Engineer: Which surface of the target, the bacterial protein MAFB alternative, does this nanobody cover?

The target sequence is MVGEEIANGHAFDKHVIEQSEFKELGISTKEQFAAHIEKVVKNPTSSKNFSGGRTAYWDEPSGTVVIRNPKSADGGTAFRPTNGRAYYDNLR

The starting binder is QVQLQESGGGLVQPGGSLRLSCAASGDISKFDDMGWYRQSPGKQRELVATISSSGRTKHVYSVKGRFTISRENAKNAWYLQMNSLKPEDTGVYYCHADPYTMEESWGQGTQVTVSS

Predicted starting complex, target first:
Amino acid sequence: MVGEEIANGHAFDKHVIEQSEFKELGISTKEQFAAHIEKVVKNPTSSKNFSGGRTAYWDEPSGTVVIRNPKSADGGTAFRPTNGRAYYDNLR
Amino acid sequence: QVQLQESGGGLVQPGGSLRLSCAASGDISKFDDMGWYRQSPGKQRELVATISSSGRTKHVYSVKGRFTISRENAKNAWYLQMNSLKPEDTGVYYCHADPYTMEESWGQGTQVTVSS
């Protein structure tokens, strides 16, 4: 559900296709991306609420941040930050 | 940090229309979510509508069918077309942008007053 919502938004074109962030994980389709996002949200390494009513999920094994934003028409975003967990830790 | 400026507010009779514009100081194709919020007298700032970089939109129930959010990347702007205005739509309207990877930005606000 969350995975399909985010994967059908802007994040797939931006982070999977244009920036190839998930290539080494074998994620190249919307279905694979949605499944990965859902897995992260259900079993994150860490999660926290932060400003604007948003929730972040960090997955250490894949280096993925998922951001859930109920105000967004896309439901949020998902990406692999180059500075890893530090990005997640600095979310306010 | 991108700076945002609203325009298009004013006084209008019930049933009338206004179009709000938000101008951004930078390239809005980099923003993942853009939106409009409003603050009525004595109330908290509340969401009105959002549009994502994917083109998807979301409108709160109270404005569905009356308000339409849109964007124009070439002009670094997004808009709120407000039709069939009601007195309860009165408030200060703020534009908002969220790039997710950077801090969100807010405009200064533009007054919309719906009164006979």
């Amino acid at each position: 559900m969350v995975g399909e919502e985010i994967a059908n938004g802007h994040a797939f074109d931006k982070h999977v296709i244009e920036q190839s962030e998930f290539k080494e994980l074998g994620i190249s389709t919307k279905e694979q991306f949605a499944a990965h996002i859902e897995k992260v949200v259900k079993n994150p390494t860490s999660s926290k609420n932060f400003s604007g009513g948003r929730t972040a999920y960090w997955d250490e094994p894949s280096g993925t941040v998922v951001i859930r934003n109920p105000k967004s028409a896309d439901g949020g975003t998902a990406f692999r930050p180059t500075n890893g967990r530090a990005y997640y830790d600095n979310l306010r | 940090q991108v700076q945002l400026q609203e325009s298009g507010g004013g006084l209008v009779q019930p049933g009338g229309s206004l179009r709000l514009s938000c101008a951004a100081s930078g390239d809005i194709s980099k923003f993942d979510d853009m939106g409009w919020y409003r603050q009525s007298p004595g109330k908290q700032r509340e969401l009105v509508a959002t549009i994502s970089s994917s083109g998807r939109t979301k409108h709160v129930y109270s404005v569905k069918g009356r308000f339409t959010i849109s964007r124009e990347n070439a002009k670094n702007a997004w808009y709120l077309q407000m039709n069939s205005l009601k007195p309860e739509d009165t408030g200060v309207y703020y534009c908002h942008a969220d790039p997710y990877t950077m801090e969100e930005s807010w405009g200064q606000g533009t007054q919309v007053t719906v009164s006979s």

Analyst: It covers a patch of helix, strand and loop. Numbering each chain sequentially, the binder's CDR1 and CDR2 meet the target around His10 and along the loop from Pro70 to Asp74, while CDR3 reaches the strands bearing Arg54 and Phe79. All the structures and outcomes here are computed predictions, and none is measured.

Engineer: The binder's Asp98, in CDR3, forms a salt bridge with target Arg54. Is leucine in place of Asp98 worth it?

Analyst: Probably not; binding is predicted to fall sharply. No reliable bound arrangement emerges, likely because leucine cannot balance the arginine's charge.

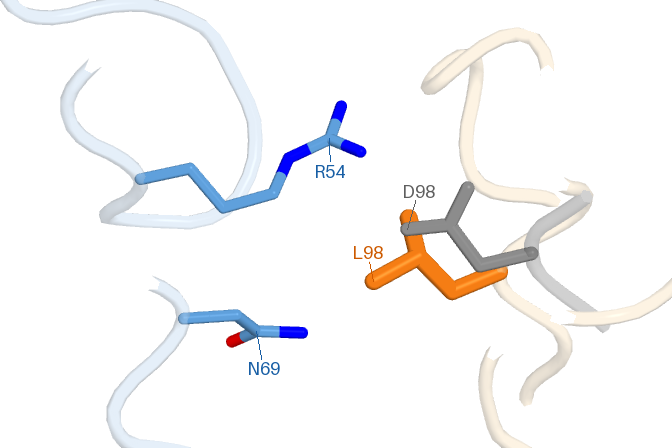
Leucine in place of Asp98 near target Arg54 and Asn69, with the old side chain gray, the new one orange and target residues blue. Only one of the repeated predictions is pictured each time, with dashes for its possible hydrogen bonds; the discussion ignores those that don't recur across predictions.

Engineer: Ser52 in CDR2 hydrogen-bonds to target Asp74. What happens with phenylalanine in place of Ser52?

Analyst: Predicted binding stays about level, but the binder sits differently, with the ring just grazing target Gln19. That is no evidence that the original site accepts a ring, so the starting binder remains the working design.

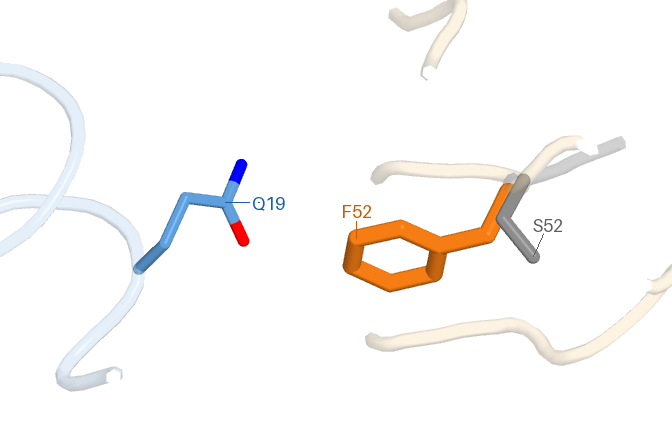
Phenylalanine in place of Ser52 near target Gln19, with the old binder laid onto the new pose.

Engineer: Thr101 in CDR3 rests against target Phe79. Does isoleucine in place of Thr101 help or harm?

Analyst: It helps, by prediction, and enters the working design. Isoleucine still lies against Phe79. It keeps threonine's branched shape but has no hydroxyl, which probably suits an aromatic neighbour better.

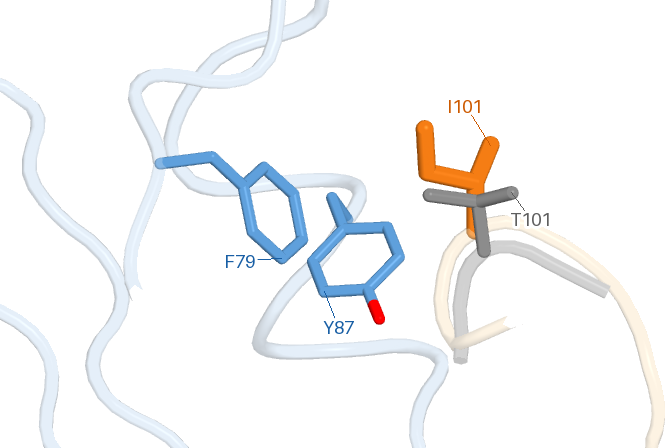
Isoleucine in place of Thr101, with target Phe79 and Tyr87.

Engineer: In CDR2, Ser52 bonds to target Asp74, and Arg56 hydrogen-bonds to the backbone of target Asn8 and leans on that residue. Is methionine in place of Ser52, with lysine in place of Arg56, favourable?

Analyst: No, it is predicted to be very unfavourable, with no convincing complex. Methionine gives up the hydroxyl that bonds to Asp74, though this design alone cannot separate the two replacements.

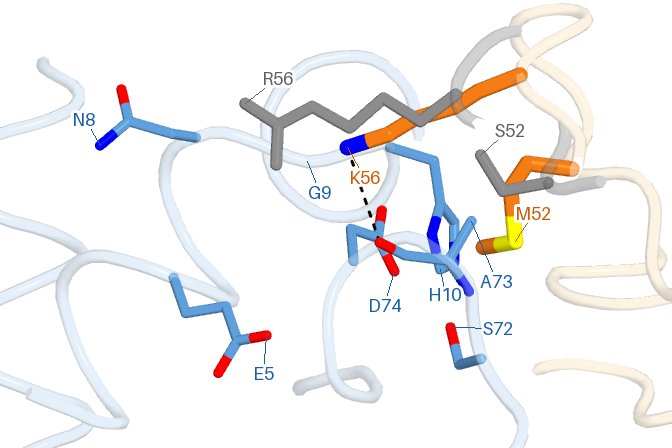
Methionine in place of Ser52 and lysine in place of Arg56, with target Asn8, His10 and Asp74.

Engineer: Which way does affinity move with only lysine in place of Arg56, the partner of target Asn8?

Analyst: Hardly anywhere, in the prediction, so arginine stays. Lysine keeps the backbone hydrogen bond, though it packs less against Asn8. That points to methionine as the main trouble in the previous pair.

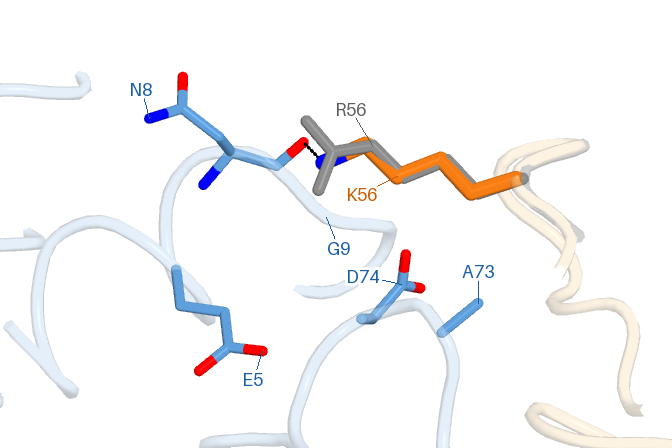
Lysine in place of Arg56, with target Glu5, Asn8 and Gly9.

Engineer: Thr50 in CDR2 hydrogen-bonds to the backbone of target Lys71. Tyr100 in CDR3 touches target Ile67, Asn69 and Thr77, bonding to Asn69 and, through its backbone, to Tyr87. Is it worth having proline in place of Thr50 and phenylalanine in place of Tyr100?

Analyst: Probably, yes. A large gain in binding is predicted, and both join the working design. Pro50 rests on target Ala73, and Phe100 settles against target His15, Phe79 and Tyr87. The binder's Met102 also gains contact with target Phe50 and Arg92. Better nonpolar packing may outweigh the lost hydrogen bonds, but neither replacement can take the credit alone.

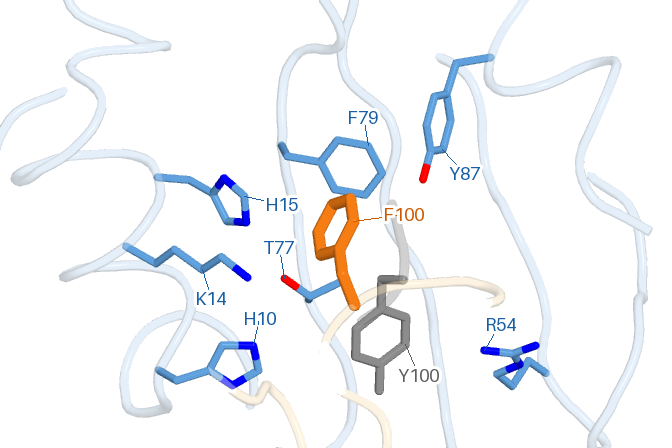
Phenylalanine in place of Tyr100, with target His15, Phe79 and Tyr87.

Engineer: Ile101 lies against target Phe79. What happens with phenylalanine in place of Ile101?

Analyst: Binding probably deteriorates, so isoleucine stays. The ring reaches target Phe50, Arg54, Ile67 and Leu91, and new salt bridges join binder Lys58 to target Glu5 and binder Glu104 to target Arg54. However, binder Asp33 loses its bond to target Ser72, and Met102 leaves target Arg92. The extra bulk seems to shift the fit at a net cost.

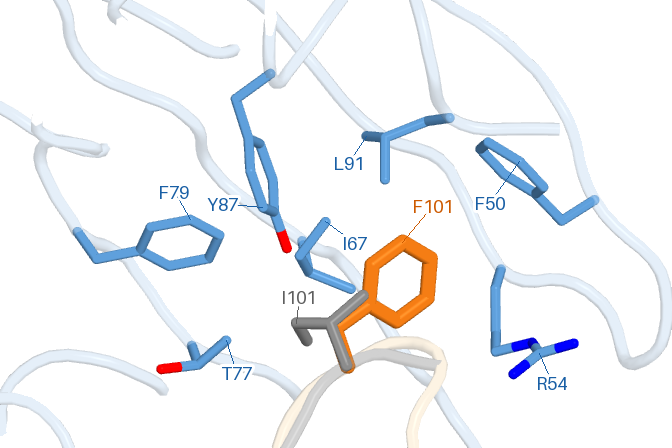
Phenylalanine in place of Ile101, with target Phe50, Arg54, Ile67, Phe79 and Leu91.

Engineer: Asp33 in CDR1 hydrogen-bonds to target Ser72. Does tyrosine in place of Asp33 help or harm?

Analyst: It harms predicted binding badly, leaving no dependable placement on the target. A short carboxylate probably suits the serine in a way a large ring cannot copy.

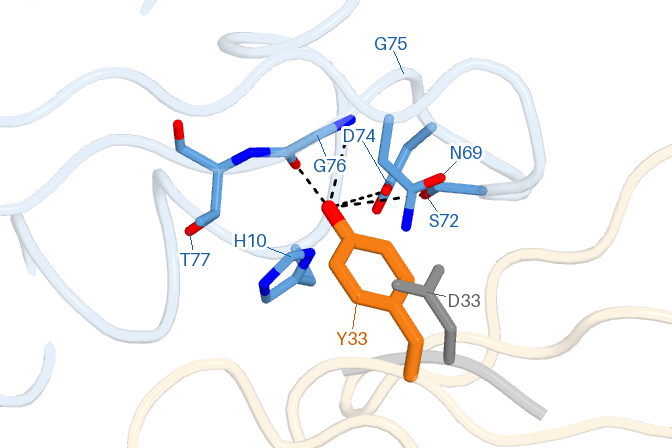
Tyrosine in place of Asp33, with target Asn69, Ser72 and Asp74.

Engineer: Ser53 in CDR2 only brushes target His10. Is proline in place of Ser53 favourable?

Analyst: No, strongly unfavourable in the prediction, with no trustworthy complex. So faint a contact does not explain that. Proline may distort the turn carrying the binder's Ser52 and Ser54.

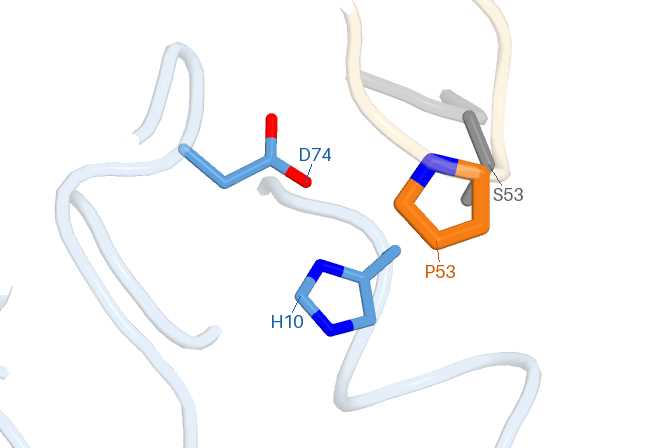
Proline in place of Ser53, with target His10 and Asp74.

Engineer: Asp33 bonds to target Ser72, and Asp98 pairs with target Arg54. Where does affinity go with leucine in place of Asp33 and glycine in place of Asp98?

Analyst: Steeply downward, as predicted, and the binder finds no settled position. Both carboxylates disappear, and either loss might be enough.

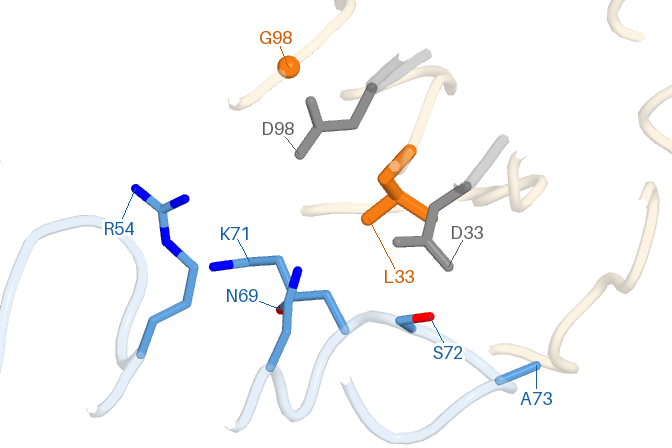
Leucine in place of Asp33 and glycine in place of Asp98, with target Arg54 and Ser72.

Engineer: Asp32 in CDR1 hydrogen-bonds to target His10 and forms a salt bridge with target Lys14, while Ile101 meets target Phe79. Is tyrosine in place of Asp32, with threonine in place of Ile101, worth it?

Analyst: Probably not; a large fall in binding is predicted, with no credible complex. The pair removes a charge partner and undoes an earlier gain, and this design cannot apportion the loss.

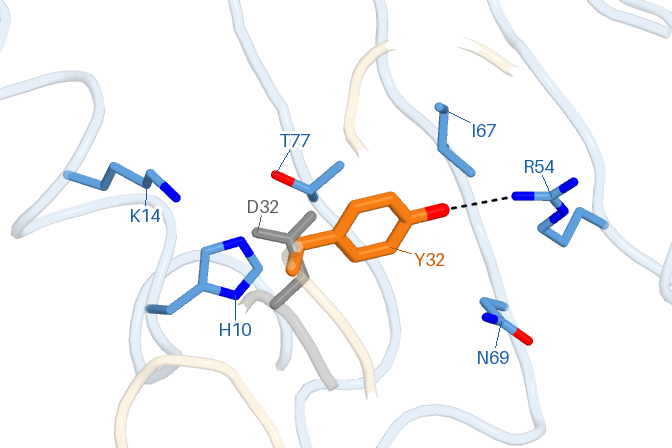
Tyrosine in place of Asp32, with target His10 and Lys14.

Engineer: Lys30 in CDR1 skims target Lys14, and Ser54 in CDR2 touches target His10 and bonds to Asp74. What happens with proline in place of both Lys30 and Ser54?

Analyst: Binding probably deteriorates severely, and the binder's placement becomes uncertain. The hydroxyl facing Asp74 is gone, and either proline could also strain its loop.

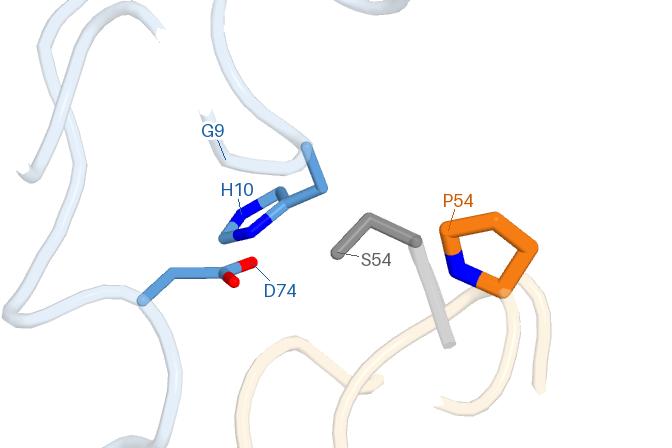
Proline in place of Ser54 near target Gly9, His10 and Asp74, with the variant laid onto the earlier design's pose.

Engineer: Asp33 bonds to target Ser72, and Ser53 sits at the edge of target His10. Do phenylalanine in place of Asp33 and lysine in place of Ser53 help or harm?

Analyst: They harm predicted binding greatly, and no clear binding mode remains. Like tyrosine and leucine, phenylalanine removes the carboxylate at 33, which could be sufficient. The lysine's own effect is unknown.

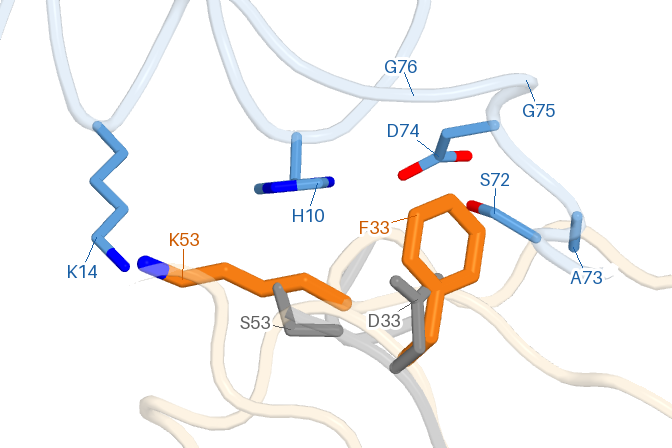
Phenylalanine in place of Asp33 and lysine in place of Ser53 near target His10 and Ser72, with the variant laid onto the earlier design's pose.

Engineer: Asp32 engages target His10 and Lys14. Is tyrosine in place of Asp32 favourable by itself?

Analyst: No, it is predicted to be highly unfavourable. Tyrosine still touches His10, but the hydrogen bond and salt bridge vanish, and binder Arg56 stops packing against target Asn8. Packing seems a poor substitute for charge here.

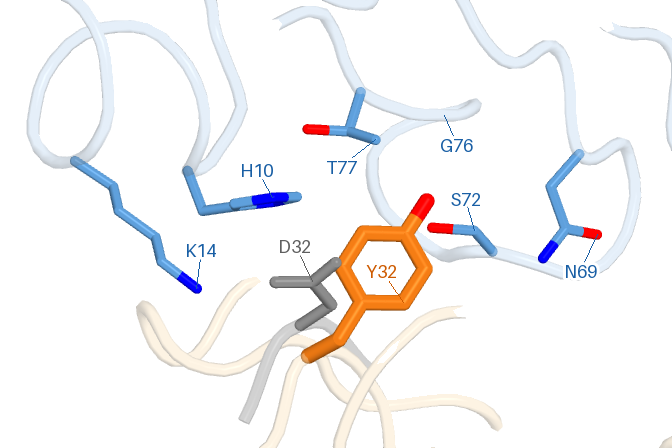
Tyrosine in place of Asp32, with target His10, Lys14 and Ser72.

Engineer: The binder's Ser54 touches target His10 and bonds to Asp74. Which way does affinity move with tyrosine in place of Ser54?

Analyst: Far downward, by prediction, with no reliable docking. Tyrosine has a hydroxyl too, but probably holds it too far out to serve Asp74 as serine does.

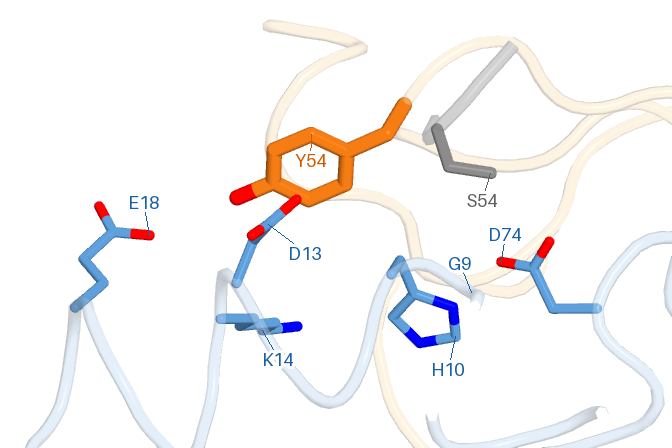
Tyrosine in place of Ser54, with target Gly9, His10 and Asp74.

Engineer: Phe100 contacts target His15, Phe79 and Tyr87, and Met102 contacts target Phe50, Leu91 and Arg92. Are valine in place of Phe100 and isoleucine in place of Met102 worth it?

Analyst: Probably not; predicted binding drops heavily, and no persuasive complex forms. Both are hydrophobic, but shorter and branched, so one or both may fail to reach those surfaces.

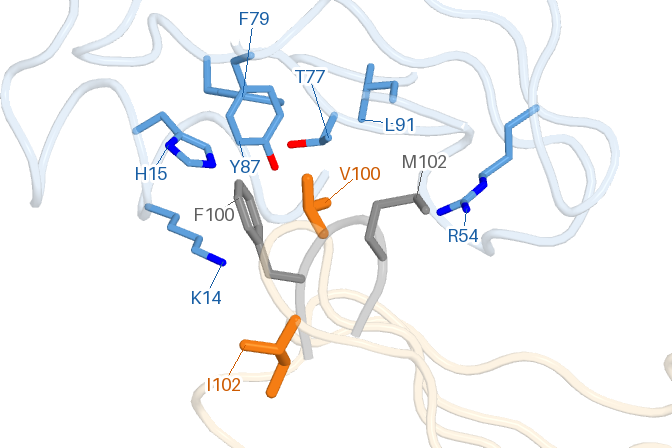
Valine in place of Phe100 and isoleucine in place of Met102 near target His15, Phe79, Tyr87 and Leu91, with the variant laid onto the earlier design's pose.

Engineer: Arg56 bonds to the backbone of target Asn8, and Asp98 pairs with target Arg54. What happens with lysine in place of Arg56 and glycine in place of Asp98?

Analyst: Binding probably deteriorates a great deal. Lysine keeps the Asn8 bond and touches target Ala73, but glycine makes no lasting contact. Phe100 leaves target His15 and Phe79, and Ile101 also leaves Phe79. New packing, including binder Pro99 on target Arg54, does not compensate. Since lysine was neutral in an earlier design, the likelier cause is losing Asp98, which may hold CDR3 in position.

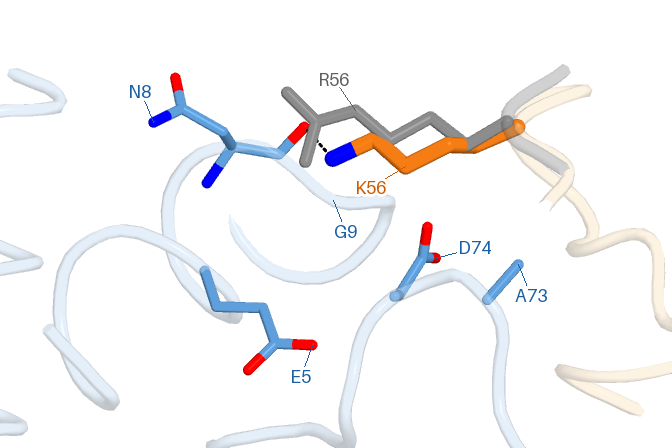
Lysine in place of Arg56, with target Asn8, Ala73 and Asp74.

Engineer: Which design comes out best overall?

Analyst: The one with proline in place of Thr50, phenylalanine in place of Tyr100 and isoleucine in place of Thr101. It is predicted to bind far better than the start, with a confidently modelled interface.

Its sequence is QVQLQESGGGLVQPGGSLRLSCAASGDISKFDDMGWYRQSPGKQRELVAPISSSGRTKHVYSVKGRFTISRENAKNAWYLQMNSLKPEDTGVYYCHADPFIMEESWGQGTQVTVSS

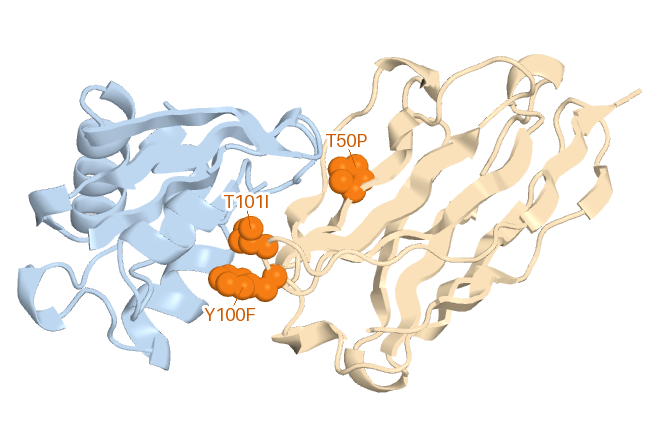
The whole final complex, with the target pale blue, the binder pale orange and side chains that differ from the start as orange spheres.

Engineer: What does this target want from a binder?

Analyst: The predictions favor short polar anchors beside a fitted hydrophobic patch. The binder's Asp32, Asp33 and Asp98 supply carboxylates to target His10 and Lys14, Ser72, and Arg54 respectively, while its Ser52 and Ser54 offer small hydroxyls to target Asp74. At binder position 56, arginine or lysine can bond to the backbone of target Asn8.

For packing, they favor the binder's aromatic Phe100 and medium-sized Ile101 against target Phe79, the long Met102 against target Phe50, Leu91 and Arg92, and Pro50 on target Ala73, although Pro50 and Phe100 appear only together.

They argue against removing those aspartates, putting proline at binder position 53, placing a ring at 54 or 101, or shortening the side chains at 100 and 102 together.